# Side chain by side chain: a minibinder for a DUF1735 protein

Our target was a DUF1735 domain-containing protein from the Chryseobacterium group.

Target sequence: MKKYFTLLLLAIFGFAAVSCNDRNDDVIVQDNDTYSVVLDINNVNFAYNADDGYFISRSFTKPLVSTDVVLIYRKGSSAPDGSPVWQMIPRTLYLTGGNELDYDFDFSKNDIMIYANGNYDISTTPQYLNNQTFRVVLVPASAGGKNANVDYNNYESVIKYFNIDDSKVTSL

Starting binder: QRLRRLGIRDFRFRREGASSLERAREFVERYLRDELPGYRVVLAFYNPGDNSYLFQFIKDDDDLRYRFVRFRL

Predicted structure:
């Protein structure tokens, strides 16, 4: 007799706990957007044509969804400890003689384009066009509005905040 | 769709017109309303790497197209 009453009360608390889980269910549903991804474009030369100028083109294997944000970092010189230094693009390099070289990009649900351009003939400085490495980071745009304090300029802050495992990085 | 087809260029922004990220956002949202209807801002932040404000924006349709706008200070 008492065991059945205890089980009945437990079932009632179970309903209350399930009702309190509505926010947890939203978090679980939002967890389907935790596929933050890091992709590498390794050691690639910029191509040239008259319509696009200097460019790199890559297609995603799976289309982006409308809530995805694309971040791209250019590999710079290594830090003193030998780890790569990631510099966010878009970015302007301020070179000698007042020369400026810009890295920019755009993207669609299916692809990205990375551009190089400048206020001078950038073919004269091939070190900025050849053997370039870019890291592409896909993150959810609406990760709870809490992203307002993320330092997107800092690659390490981004991977920490989004809990990204960058120990194995797929090529794009 | 390439950079030139969206009609947005890298803006070199006068300090008084973008004295804050909020002011720069107001300019971008007015530009989108007037020139690129159906686009909305999904990311906006200050980039200290080149002293600029950066914006990503998207159009919700089949051909999703994201863009950056730089406001150099």
């Amino acid at each position: 007799m008492k065991k059945y009453f205890t089980l009945l009360l437990l079932a009632i608390f179970g309903f209350a706990a399930v009702s309190c889980n509505d926010r947890n269910d939203d978090v679980i549903v939002q967890d389907n957007d935790t596929y933050s991804v890091v992709l590498d474009i390794n050691n690639v030369n910029f191509a040239y044509n008259a319509d696009d100028g200097y460019f790199i083109s890559r297609s995603f294997t799976k289309p982006l969804v409308s809530t995805d944000v694309v971040l791209i970092y250019r590999k710079g010189s290594s830090a003193p400890d030998g780890s790569p230094v990631w510099q966010m693009i878009p970015r302007t390099l301020y070179l000698t003689g007042g020369n400026e070289l810009d890295y920019d990009f755009d993207f669609s649900k299916n692809d990205i384009m990375i551009y190089a351009n400048g206020n001078y003939d950038i073919s004269t400085t091939p070190q900025y066009l050849n053997n370039q490495t870019f890291r592409v980071v896909l993150v959810p745009a609406s990760a709870g509005g809490k992203n307002a304090n993320v330092d997107y300029n800092n690659y390490e802050s981004v991977i920490k905040y989004f809990n990204i495992d960058d120990s194995k990085v797929t090529s794009l | 769709q390439r950079l030139r087809r969206l009609g947005i260029r890298d803006f070199r922004f006068r300090r008084e017109g973008a004295s804050s990220l909020e002011r720069a956002r107001e300019f971008v949202e007015r530009y989108l309303r007037d020139e690129l209807p159906g686009y909305r801002v999904v990311l906006a932040f200050y980039n200290p790497g080149d002293n600029s404000y950066l914006f990503q924006f998207i159009k919700d349709d089949d051909d999703l197209r994201y863009r950056f706008v730089r406001f150099r200070l």

Every structure and every effect here came from computed predictions, and none was measured.

## The strands and loops facing target V65 to V70

From what the model said, the first mutant, I8V with V42I, likely enhanced binding. Position 8 made no lasting contact either way. On strand 2, V42 had only grazed target V69 and A141, whereas the longer isoleucine settled against V69 as the binder shifted. That snugger hydrophobic fit may have helped, though the swaps were never separated. Both entered the baseline, our best design so far.

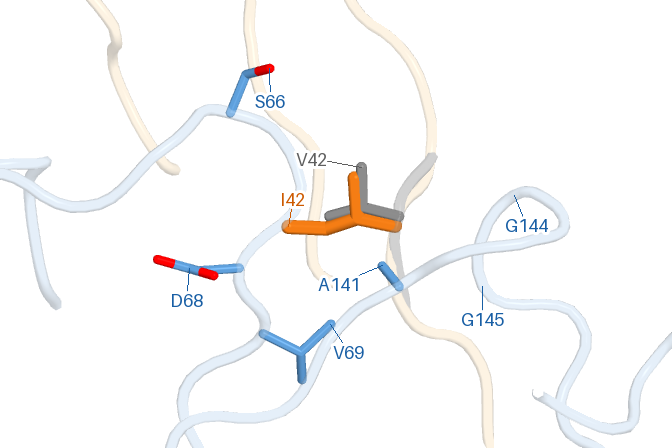
V42I near target V69 and A141, with the old side chain overlaid in gray, the new one in orange and target residues in blue. Throughout, dashed lines are the polar contacts of just the one model drawn; the description keeps to bonds found in a majority of the models.

The model suggested that P37E with I58V left affinity higher than before. Loop position 37 had no steady partner, and valine on strand 3 met target S66 just as isoleucine had. The visible gains lay elsewhere: in a shifted pose, the binder's G49 backbone and R72 hydrogen-bonded to target R91 and T92, respectively. Both swaps were kept.

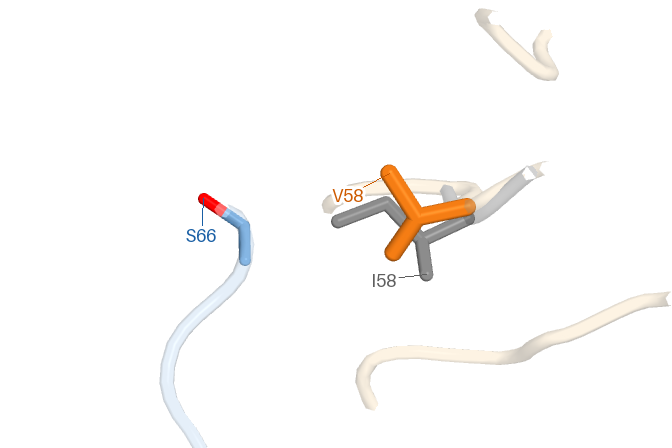
I58V beside target S66.

There was reason to expect that L43K with L64F made binding much weaker. On strand 2, L43 had rested against target V69 and Y152, and lysine gave up both, plausibly because a charge suited that greasy patch poorly. Phenylalanine at loop position 64 kept target S66 and K109 but lost V65. The baseline stood.

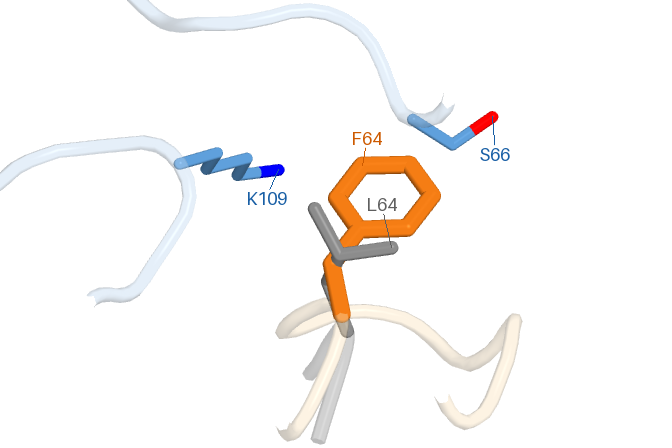
L64F, overlaid on the earlier binder, near target S66 and K109.

With D63W, the binder was expected to bind less tightly. This loop aspartate had only brushed target K109, and tryptophan found no stable partner. Perhaps a loose attraction between opposite charges was lost, but the contacts explained little. The aspartate stayed.

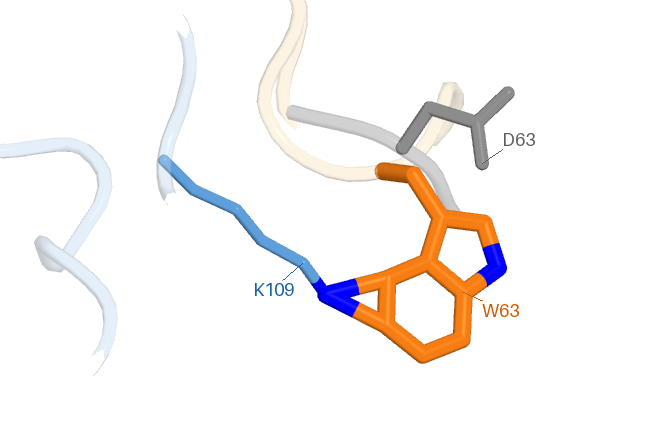
D63W near target K109.

Going by the model, R4K with Q56R likely diminished binding sharply. Loop residue R4 had skimmed target D106, M113 and Y115, which lysine did not. On strand 3, arginine preserved glutamine's hydrogen bond to the target V70 backbone and its contact with target F107. Yet the binder moved and its I42 came off target V69 and A141, possibly to accommodate the longer, charged side chain. Neither swap was kept.

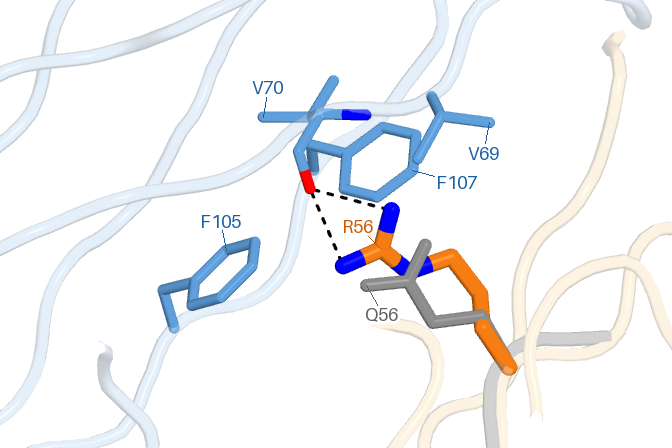
Q56R, overlaid on the earlier binder, near target V70 and F107.

## The flanks at target N153 and S66

The model suggested that N47Y with D60L left affinity far lower. The binder's N47, on strand 2, had lain against target N153, and its loop residue D60 against target S66. With larger, greasier side chains at both, the binder could not be placed reliably, leaving no new contacts to interpret. The pair was dropped.

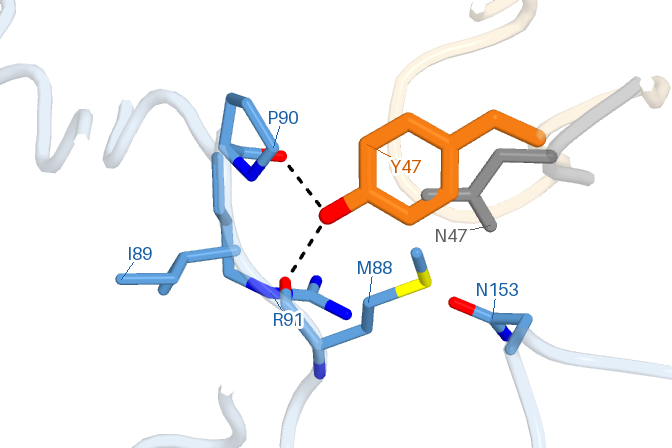
N47Y near target M88, R91 and N153.

There was reason to expect that D60Y alone made binding much weaker. Tyrosine lost the contact with target S66 and found no substitute, while the binder shifted and its R40 lost a hydrogen bond to that same serine. This corner seemed to depend on the aspartate, which remained.

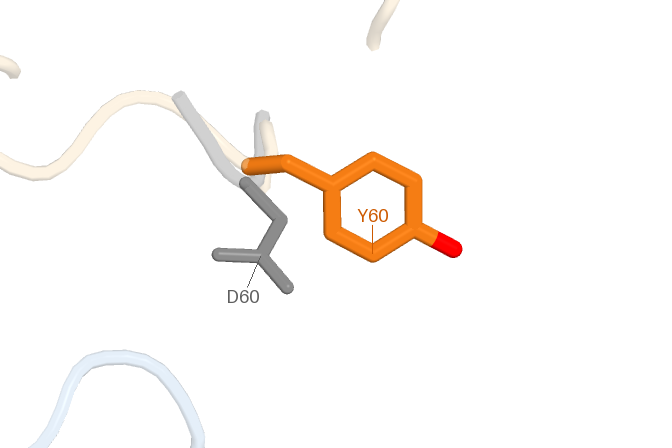
D60Y, overlaid on the earlier binder, with no target residue near enough to draw.

With E22Y and P48R, the binder was expected to bind far less tightly. E22, on the helix, had made no steady contact, and loop residue P48 had just reached target N153. The mutant had no trustworthy pose. Losing proline might have loosened the loop, but that was only a guess, and the baseline was unchanged.

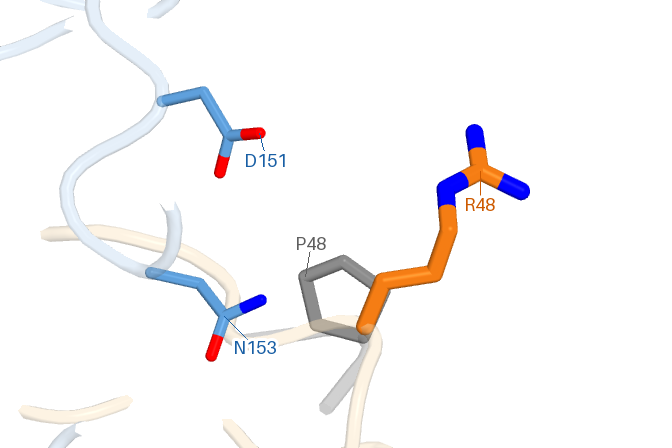
P48R, laid onto the earlier pose, near target D151 and N153.

## The hydrophobic patch at target V69 and Y152

From what the model said, R12F with I42W likely diminished binding greatly. On strand 1, phenylalanine lost arginine's faint contact with target E100. Tryptophan at 42 kept target V69 and A141, reached target L71, V139, G144 and Y152, and added backbone hydrogen bonds. But the binder shifted, taking its L43 off target V69 and its N47 off target N153. A richer local fit may have cost the neighbors theirs. Both swaps were discarded.

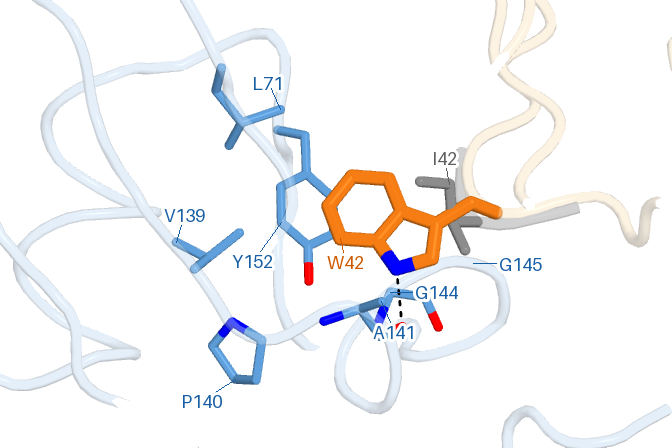
I42W, overlaid on the earlier binder, among target L71, V139, A141 and Y152.

The model suggested that R12E with L43A left affinity much lower. Glutamate at 12 lost the light touch on target E100, whose charge it shared. Alanine at 43 still met target V69 but no longer reached Y152. Either the reversed charge or the underfilled patch could have been responsible, and neither swap went forward.

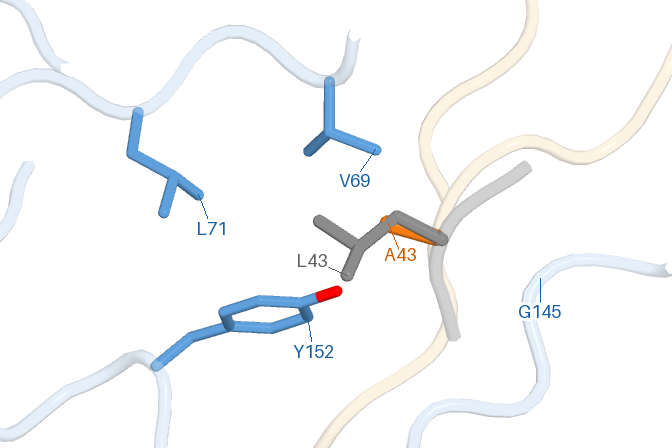
L43A facing target V69, L71 and Y152.

There was reason to expect that L43A with Q56N made binding far weaker. This time alanine held neither target V69 nor Y152. Asparagine, a carbon shorter than glutamine, lost the hydrogen bond to the target V70 backbone and only grazed target V69 and F107. The binder adopted a different pose, as though shortening both side chains had unmoored it. The baseline held.

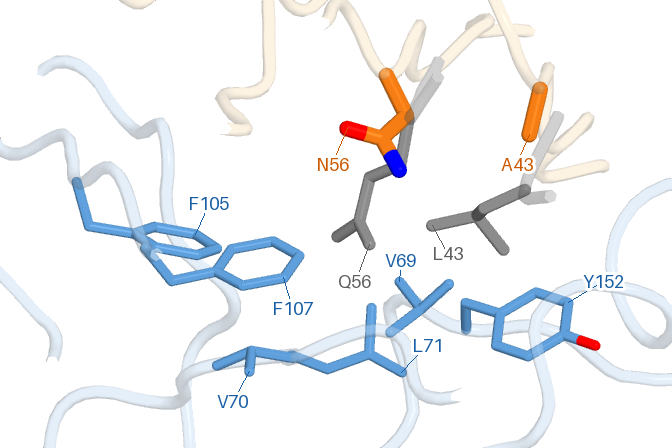
Q56N and L43A near target V69, V70, F107 and Y152.

## The N-terminal loop, strand 4 and the flanks

With L6E, the binder was expected to bind more tightly. Neither residue at this loop position touched the target steadily, so direct contacts offered no explanation. In the shifted pose, the binder's V8 and F68 met target D106 and its R72 formed a salt bridge with target E100, while other contacts lapsed. The benefit was presumably indirect, and L6E joined the baseline.

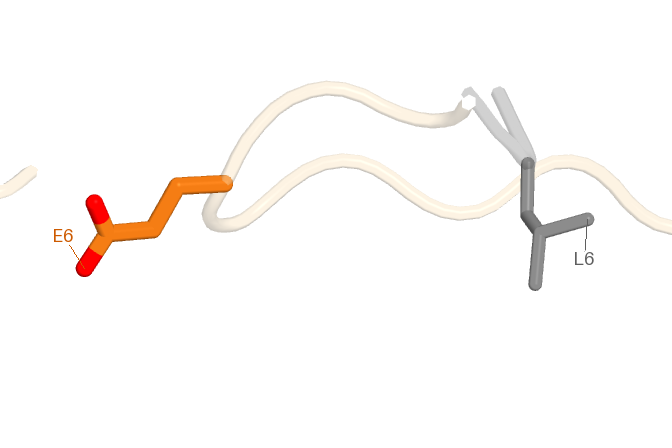
L6E, overlaid on the earlier binder, with no target residue within drawing range.

By the model's account, I42M with Y66N likely diminished binding. Methionine touched target V69 and A141, as isoleucine had. On strand 4, Y66 had leaned on target F107 and S108; asparagine instead lay against target D106 and F107 and hydrogen-bonded to the target backbone at F105 and F107. Those bonds perhaps failed to repay the lost ring or the extra flexibility at 42. Neither swap was retained.

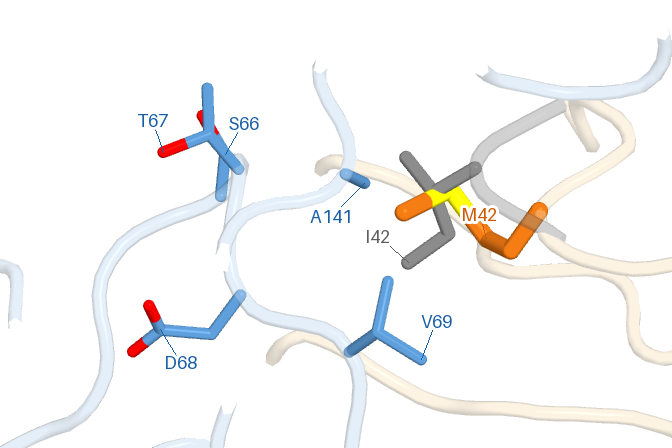
I42M beside target V69 and A141.

The model suggested that L3H left affinity far lower. In the baseline, this N-terminal leucine had rested on target D51, whereas histidine merely brushed target D106. The binder moved, and its V8 and F68 lost their hold on that same D106. Leucine may have helped position the loop, and it stayed.

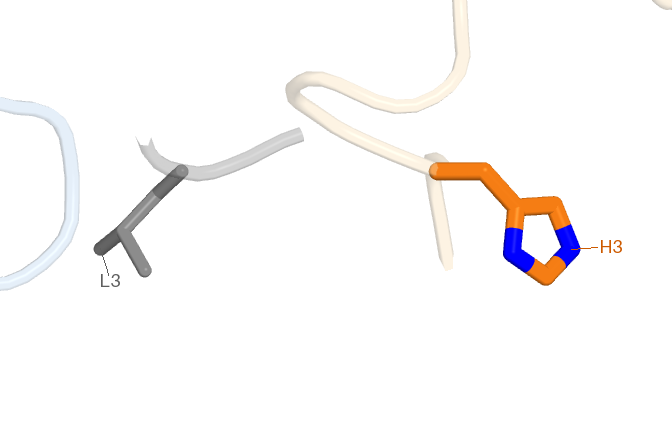
L3H, overlaid on the earlier binder, with no target residue close enough to show.

There was reason to expect that N47E with D60N made binding much weaker. N47 had touched target N153, and D60 had by now been hydrogen-bonding to target S66. These swaps looked mild, adding a charge at one site and removing it at the other, yet no dependable pose emerged to explain the result. Staying polar was apparently not enough, and the pair was set aside.

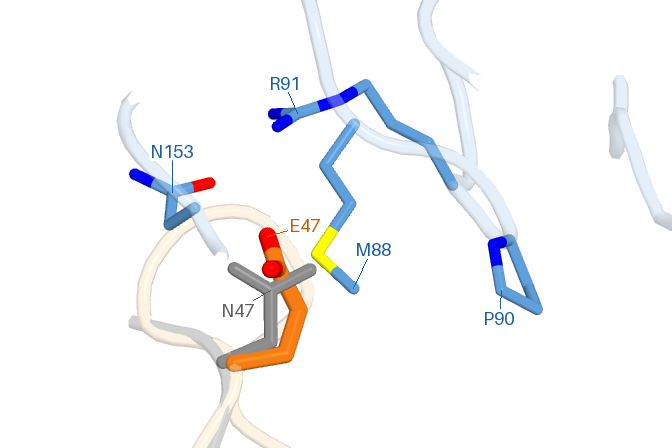
N47E, laid onto the earlier pose, near target M88, R91 and N153.

With R5Y and D63Y, the binder was expected to bind much less tightly. Loop residue R5 had formed salt bridges with target D106 and D111 while lying against target F107 and M113. Uncharged tyrosine kept only a glancing contact with D106. The tyrosine at 63 gained a backbone hydrogen bond to target S66 and reached target V69 and A141, but in a shifted pose that broke other bonds. Neither was adopted.

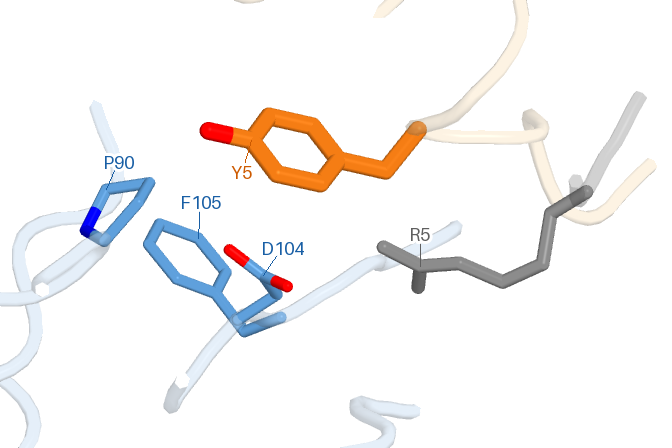
R5Y, overlaid on the earlier binder, near target P90, D104 and F105.

From what the model said, V58I with Y66F likely diminished binding greatly. Restoring isoleucine firmed up the contact with target S66, while removing tyrosine's hydroxyl kept target F107 but lost S108. Hydrogen bonds from the binder's R40 and D50 also disappeared. The local changes hardly accounted for so large a drop, and the baseline kept V58 and Y66.

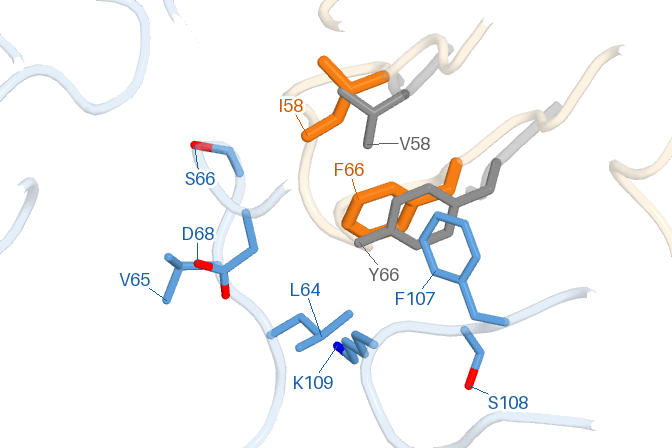
Y66F and V58I near target S66, F107 and S108.

The model suggested that R25Q with F68L left affinity higher than before. On the helix, R25 had only skimmed target G144, whereas glutamine hydrogen-bonded to target K146, which the binder's L21 and A44 now touched too. Removing a positive charge may have let that lysine approach. On strand 4, leucine kept phenylalanine's contacts with target D106 and F107 and added F105. Either swap could have helped, and both were kept.

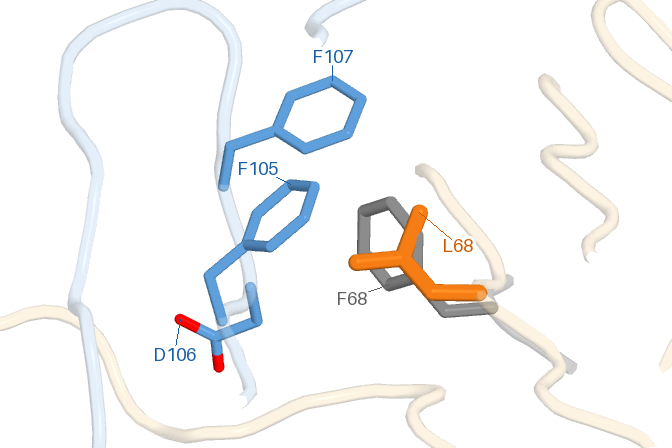
F68L against target F105, D106 and F107.

## The whole interface

That mutant was the best overall, carrying L6E, I8V, R25Q, P37E, V42I, I58V and F68L. It was predicted to bind far better than the starting design, with a confidently modelled interface.

Final binder: QRLRREGVRDFRFRREGASSLERAQEFVERYLRDELEGYRVILAFYNPGDNSYLFQFVKDDDDLRYRLVRFRL

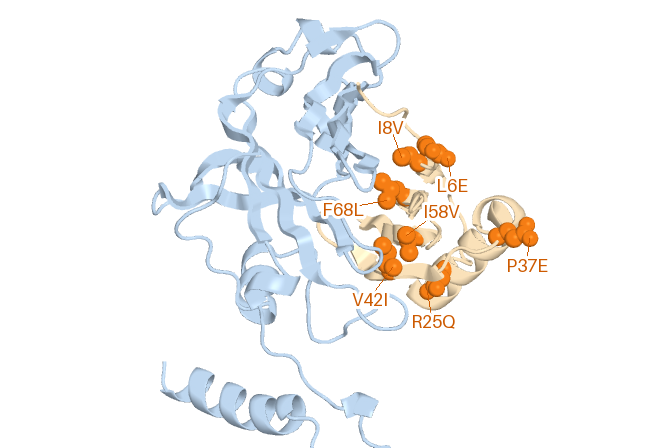
The final complex, with the target pale blue, the binder pale orange and side chains that differ from the start as orange spheres.

So what did this target want? The predictions favored medium-sized hydrophobic side chains on the binder's strands: I42 and L43 on the patch formed by target V69, A141 and Y152, and L68 along target F105 to F107. Nearby, they favored a small valine at 58, tyrosine at 66 against target F107 and S108, and a neutral glutamine at 56, long enough to reach the target V70 backbone.

Around that center, they favored aspartate at 60 for target S66, asparagine at 47 for target N153, and glutamine at 25 for target K146. The binder's arginines at 2, 5, 12, 70 and 72 ended up paired with the target's acidic run of E100, D102, D104 and D106.

Most of these preferences came from paired swaps or modelled contacts; only the binder's L3, E6, D60 and D63 were backed by single swaps. With that caution, the predictions argued against charging or shortening position 43, replacing L3, R5 or P48, and putting bulky aromatics at 42, 60 or 63, even where a ring gathered new contacts.